Designing a minibinder against 3-oxoacyl-acyl carrier protein reductase

The target is 3-oxoacyl-acyl carrier protein reductase from Pleosporineae, possibly one domain of it.

Target sequence: MEDIISINLTALMQSTKFLLRHGYLRSLKKEQDNFSPVVINVASLLGLQGGYGAVAYAASKAGVLGFTRALATEYASHKVRVNAIVPGYVETDMTKDLNSTELQRRIPLGRFGTPAEIAHAALFLAENQYAHNCVLNLDGGLSAV

Starting binder: NDAAEAIARAFVEIVRERAERLRRRGHDPPPEEVKPVPTGRSIVAPLPDDRPGEPQVVFINFV

In silico complex, binder last:
């Protein structure tokens, strides 16, 4: 449990706050007034719904969503946008051979998402200047059932 | 974490394709090559566009 929380949440929070306070905010305020970073946190559907057998993982991903909300509130005055993506199942090279018809059948769109599909959501959140505290479920409809 | 790495690689490819598209259209490229810089569990990448000035920086956290 501690290793998962430390890796998934504590380290993420520490590095993000350090970069925002000491890296990008000082640079933005001092040298580049029109430069506005955007932070995108990749969470998990388990962070919204929980999941059997994944207690520490689900807790850490829920913490990421809470972190997103808190950062969005605190850093809005610094012109930093903060958003999150909540993926469902994502196809990877390691999961290609695990073609689970049962898992895919539970997904309304009938398949896993691709990494590119999630990355395009990140692009949307980066480019849309009104996206702030936007939490995008991107799970092929899984969260609806 | 396999999904996080795959998503990171896909985003890097999107950024690279955008930079190449801008170059082919004859736009001035960003001041330097667009390349994400992994910071452990994160990537930091400039996102080029056709606006003058410094590109927007995207900070993506994975876990």

All structures and binding changes here are a computational model's predictions, not experimental observations.

The first variant combines Ser42Phe in the binder's first strand, Glu54Asp in a loop and Val58Phe in its second strand. On the target, Ser42 grazes Ser15, Glu54 grazes Gln32 and Phe35, and Val58 rests on Val38 and Ala126. The calculation disfavors the trio, so the starting binder remains the working design. Phe42 reaches the target's Ser15 and Leu19, Asp54 only skims Asn34, and Phe58 finds no new partners. The added bulk may shift the fit, since binder Gln56 loses its packing on target Val38.

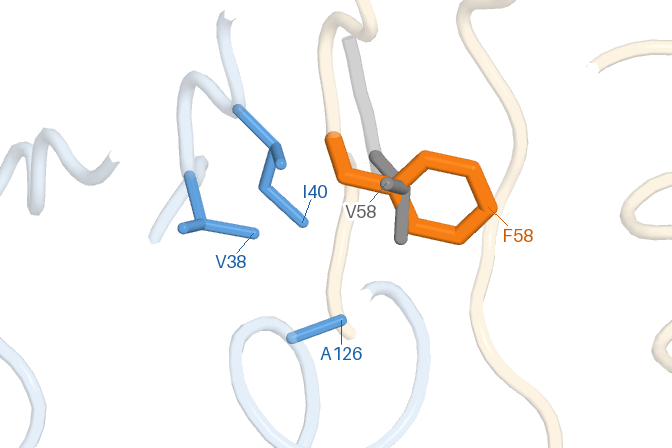
Val58Phe beside target Val38, Ile40 and Ala126, with the old side chain gray, the new one orange and target residues blue. Dashes in these pictures mark polar contacts in a single prediction; the text goes by what most predictions agree on, which may be fewer bonds.

Gln56Pro changes a loop residue that hydrogen-bonds to the backbone of target Ser36 and packs against Val38. It is predicted to be tolerated, without gain, and is not kept. Proline merely brushes Ser36, so the glutamine's bond seems dispensable, or is offset by new packing from binder Leu47 and Val58.

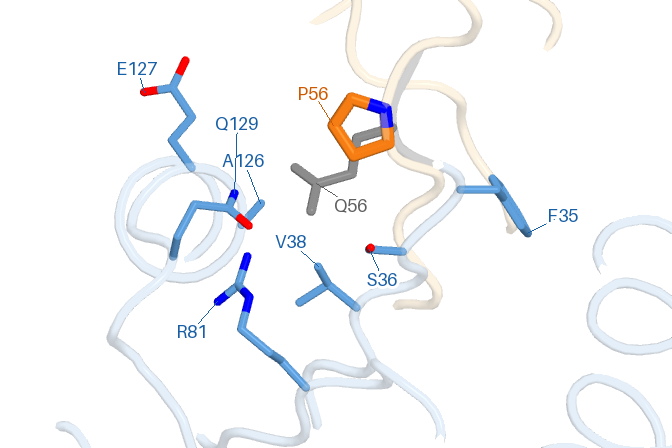
Gln56Pro with target Ser36, Val38, Arg81 and Gln129.

Ala3Lys lengthens a helix residue lying against target Val90. The prediction hardly moves, and alanine stays. Lysine retains that contact and bonds to the backbone of target Gly88, but a bond from such a flexible side chain may be worth little.

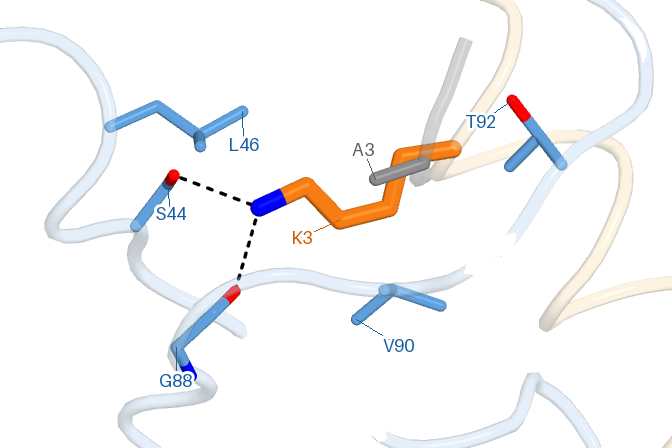
Ala3Lys near target Gly88, Val90 and Thr92.

Phe59Leu sits in the second strand, where phenylalanine touches target Leu19 and Val39 and pairs its backbone with Val38 and Ile40. This variant comes out ahead in the prediction and becomes the working design. Leucine preserves those interactions and adds target Thr16, while binder Val58 gains target Ile40 and binder Val63 gains a backbone bond to Ser44. The smaller hydrophobic side chain probably lets the strand settle more snugly.

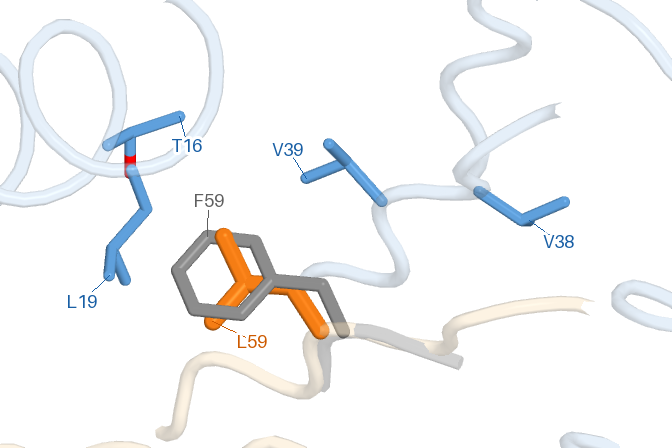
Phe59Leu among target Thr16, Leu19, Val38 and Val39.

Next come Ile14Phe and Val15Leu in the helix, with Val57Pro in the second strand. Ile14 contacts target Ala119 and Leu123, Val15 has no steady partner, and Val57 touches target Phe35 and pairs with the Val38 backbone. The result is a better predicted binder, and all three mutations are carried forward. Phe14 spreads across the target helix at Ala116, Ala119, His120 and Leu123, while Leu15 just reaches Leu123. Pro57 keeps the pairing, presumably through its carbonyl, and nestles among Leu25, Phe35 and Pro37. Broader nonpolar coverage is a plausible cause, though no single mutation can take the credit.

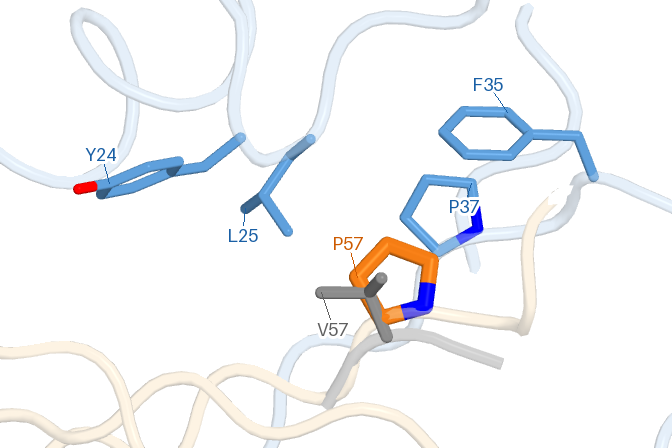
Val57Pro with target Tyr24, Leu25, Phe35 and Pro37.

Ile60Gln alters a second-strand residue that only lightly touches target Ile40, Val42 and Ala122. It is predicted to be severely damaging and is dropped. No reliable bound structure emerges. A polar amide may be costly in these nonpolar surroundings, or isoleucine may be needed to support the binder's own strand.

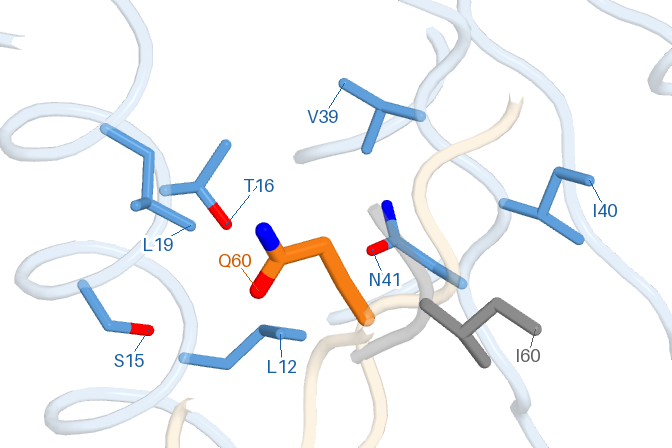
Ile60Gln with target residues including Val39, Ile40 and Asn41.

Another variant joins Pro55Ala in the loop to Ile60Met and Phe62Met in the second strand. On the target, Pro55 skims Phe35, Ile60 makes the light contacts just described, and Phe62 leans on Val42. It scores below the working design and is set aside. Ala55 still skims Phe35, and Met60 now packs against Val42 as Met62 recedes from it. Binder Pro57 also loses target Leu25. Flexible replacements may hold the strand less firmly.

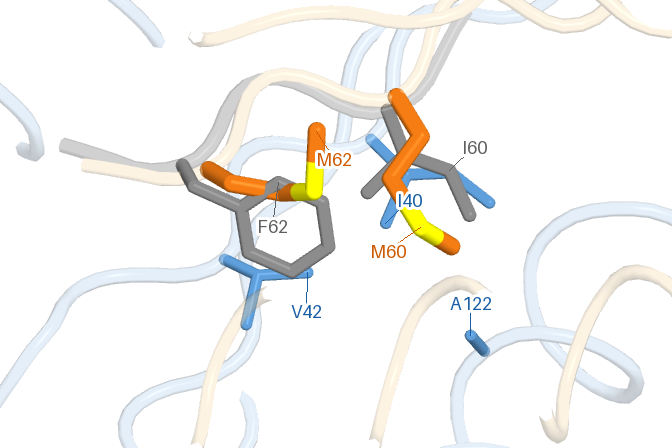
Ile60Met and Phe62Met near target Ile40, Val42 and Ala122.

Ala10Gly and Phe11Asn in the helix accompany Pro57Ile. The original residues contact, respectively, target Ala116, the Ala122 and Leu123 pair, and the Leu25, Phe35 and Pro37 patch. The calculation strongly disfavors this set, which is discarded. The model cannot place the binder with confidence. Glycine tends to weaken helices and asparagine removes a large nonpolar surface, so several causes are possible.

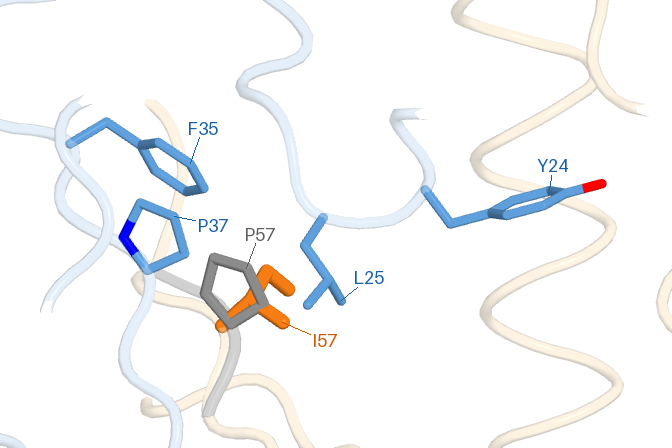
Pro57Ile beside target Tyr24, Leu25, Phe35 and Pro37.

Asn1Met and Pro31Glu change loop residues with no steady target contact, and Ala6Glu changes a helix residue resting on target Pro115. Together they score level with the working design, which stands. Met1 and Glu31 remain uninvolved. Glu6 adds target Thr92 and a bond to the Asp93 backbone, but repulsion from that aspartate may cancel the benefit.

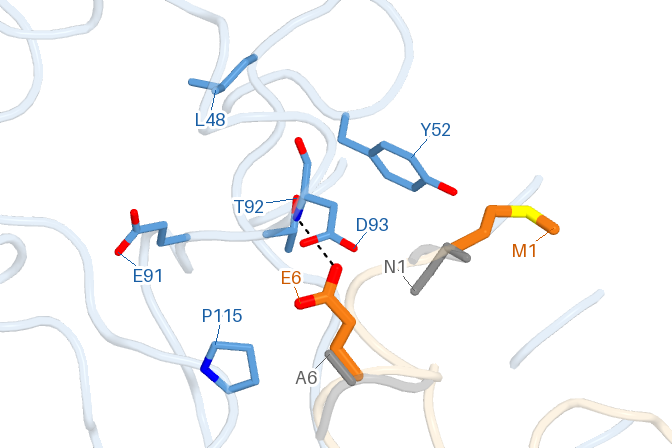
Ala6Glu and Asn1Met with target Thr92, Asp93 and Pro115.

Ile7Lys in the helix is tried with Phe62Arg and Val63Met at the binder's tail. On the target, Ile7 covers Pro115, Ile118 and Ala119, Phe62 covers Val42, and Val63 touches Leu12, Val42 and Val64 while its backbone bonds to Val42 and Ser44. The variant falls far behind in the prediction and is rejected. With no dependable structure to inspect, the likeliest explanation is the introduction of positive charges against hydrophobic surfaces.

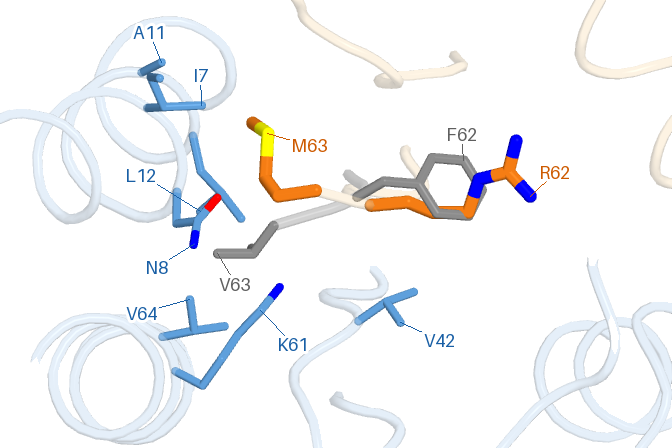
Val63Met and Phe62Arg near target Leu12, Val42, Lys61 and Val64.

Phe14Leu, Glu54Arg and Val63Pro replace the ring on the target's Ala116 to Leu123 stretch, a loop residue now against target Phe35, and that terminal valine. The calculation is indifferent, so none is adopted. Leu14 retains only target Ala119 and His120, while Arg54 adds bonds to the Tyr24 and Arg26 backbones. Pro63 keeps Leu12 and Val64, gains Asn8, and trades its backbone bonds for one to Lys61. Gains and losses may balance.

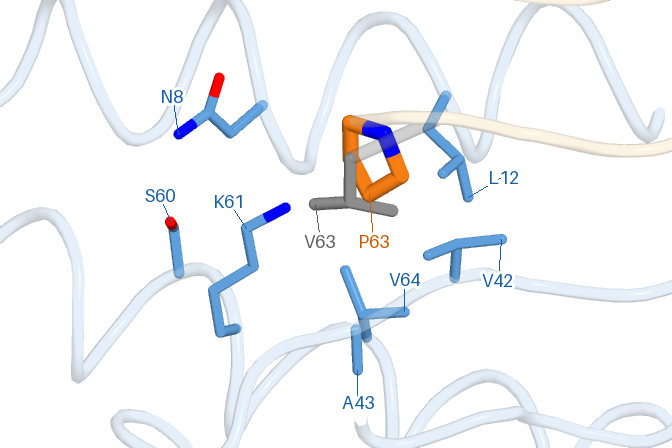
Val63Pro among target Asn8, Leu12, Val42, Lys61 and Val64.

The loop mutations Arg41Asn and Leu47His come with Pro57Val. Arg41 brushes target Asn8, Leu47 lies on Ala126 and Glu127, and Pro57 occupies the Phe35 patch. This is a much poorer predicted binder and goes no further. Asn41 has no steady partner, His47 packs on and bonds to target Ala126 but leaves Glu127, and Val57 keeps only its backbone pairing. Lost nonpolar packing probably outweighs the new hydrogen bonding.

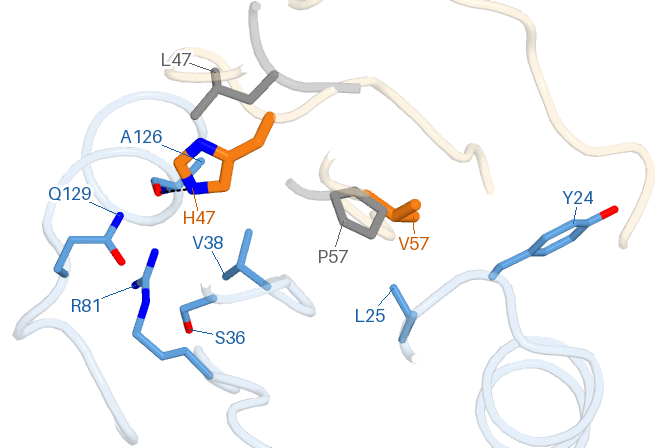
Pro57Val and Leu47His with target Leu25, Val38 and Ala126.

Asp49Thr changes a loop residue with no lasting target contact. Predicted binding is essentially unchanged, and aspartate stays. Threonine makes no steady contact either, which likely explains the tolerance.

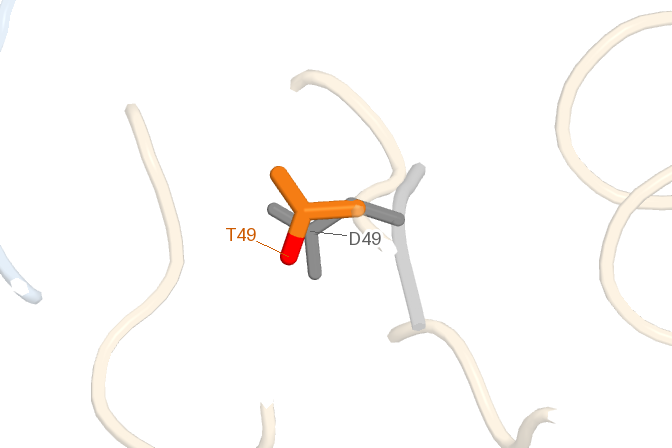
Asp49Thr, with no target residue close enough to draw.

Pro55Met, Pro57Val and Val63Ile affect both ends of the second strand, where the prolines meet the target's Phe35 region and valine sits by Leu12, Val42 and Val64. The combination comes out behind in the prediction and is not retained. Met55 and Val57 both touch target Phe35 and bond to the Ser36 backbone. However, Val57 misses Leu25 and Pro37, and Ile63 loses the Val42 packing and Ser44 bond. The extra backbone bonds apparently do not compensate.

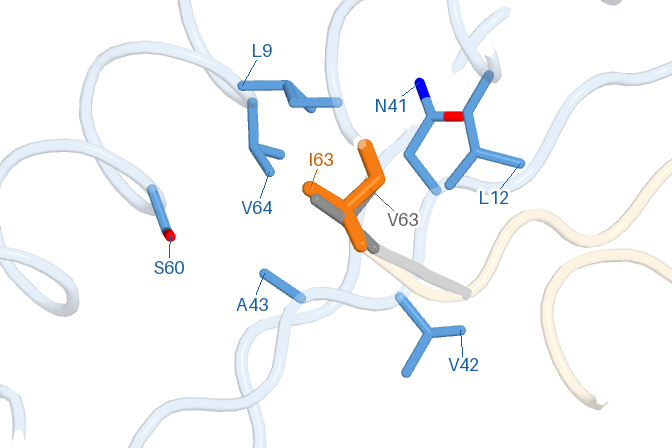
Val63Ile near target Leu12, Val42 and Val64.

Phe11Leu and Leu15Phe in the helix are paired with Pro57Glu. Phe11 covers target Ala122 and Leu123, Leu15 grazes Leu123, and Pro57 sits among Leu25, Phe35 and Pro37. The variant scores far below the working design and is dropped. Phe15 does engage Leu123, but Leu11 packs only against Ala119, and Glu57 keeps just Phe35 and the backbone pairing. Shrinking a helix contact while putting charge in a hydrophobic patch could account for this.

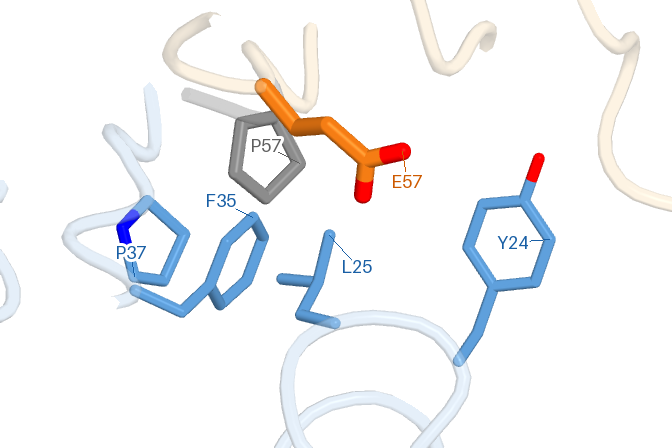
Pro57Glu with target Tyr24, Leu25, Phe35 and Pro37.

Asn1Met, on its own, replaces the unengaged N-terminal residue. It is predicted to be neutral and is left out. Methionine only flanks target Thr92, Asp93 and Met94, probably too loosely to matter.

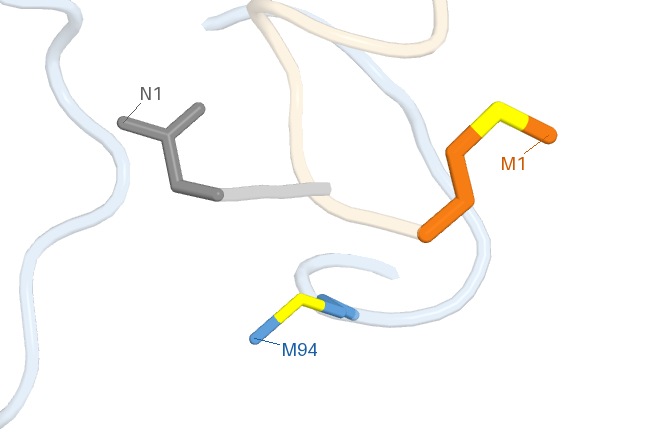
Asn1Met near target Met94, with the old binder laid onto the new pose.

Ala6Glu alone replaces the helix alanine against target Pro115. The calculation again shows no preference, so alanine remains. Glutamate adds packing on target Thr92 and Asp93 and bonds to the Asp93 backbone, with the neighboring negative charges possibly offsetting that gain.

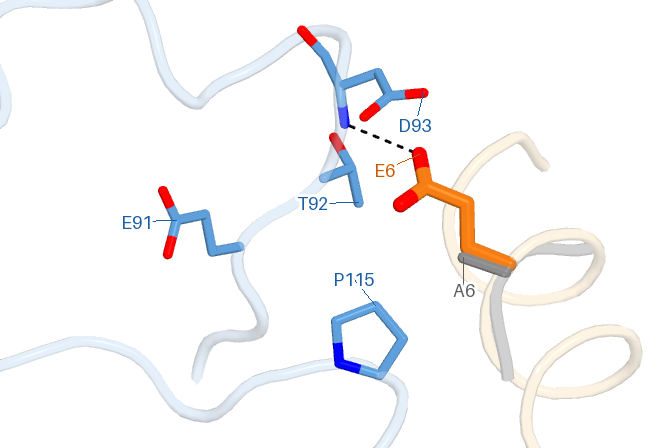
Ala6Glu with target Glu91, Thr92, Asp93 and Pro115.

The best design overall carries Phe59Leu, Ile14Phe, Val15Leu and Val57Pro. It is a far better predicted binder than the start, with a confidently modelled interface.

Final binder: NDAAEAIARAFVEFLRERAERLRRRGHDPPPEEVKPVPTGRSIVAPLPDDRPGEPQPVLINFV

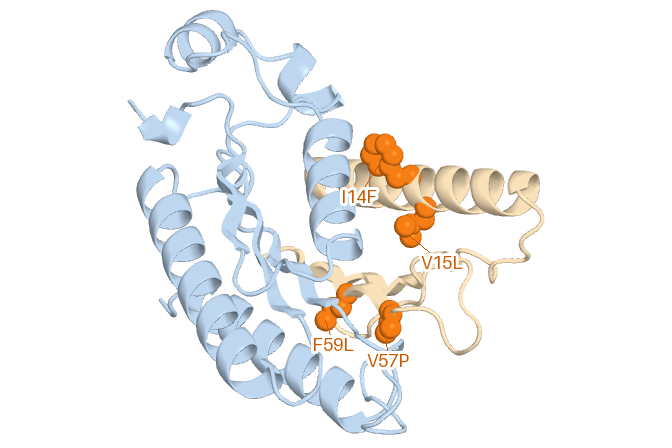
The whole final complex, with the target pale blue, the binder pale orange and side chains that differ from the start as orange spheres.

The predictions favor a binder strand that pairs with the target's backbone at Val38, Ile40 and Val42, with binder Asn61 also bonding to target Thr16 and Asn41. Along that strand they prefer leucine over phenylalanine at 59 and isoleucine over glutamine at 60. Proline at 57 appears to suit the target's Leu25, Phe35 and Pro37 patch, and a compact nonpolar residue at 63 suits Leu12 and Val64, although both were changed only in combinations.

The favored binder helix lays hydrophobic Ile7, Phe11 and Phe14 over the target's Pro115 to Leu123 stretch, with Arg18 forming a salt bridge to target Glu127. Leucine at 14 is tolerated in one combination. The calculations argue against polar or charged residues at binder positions 7, 11, 57, 60 and 62, with only 60 tested alone. Extra hydrogen bonds at the rim, as from positions 3 and 6, bring no predicted gain.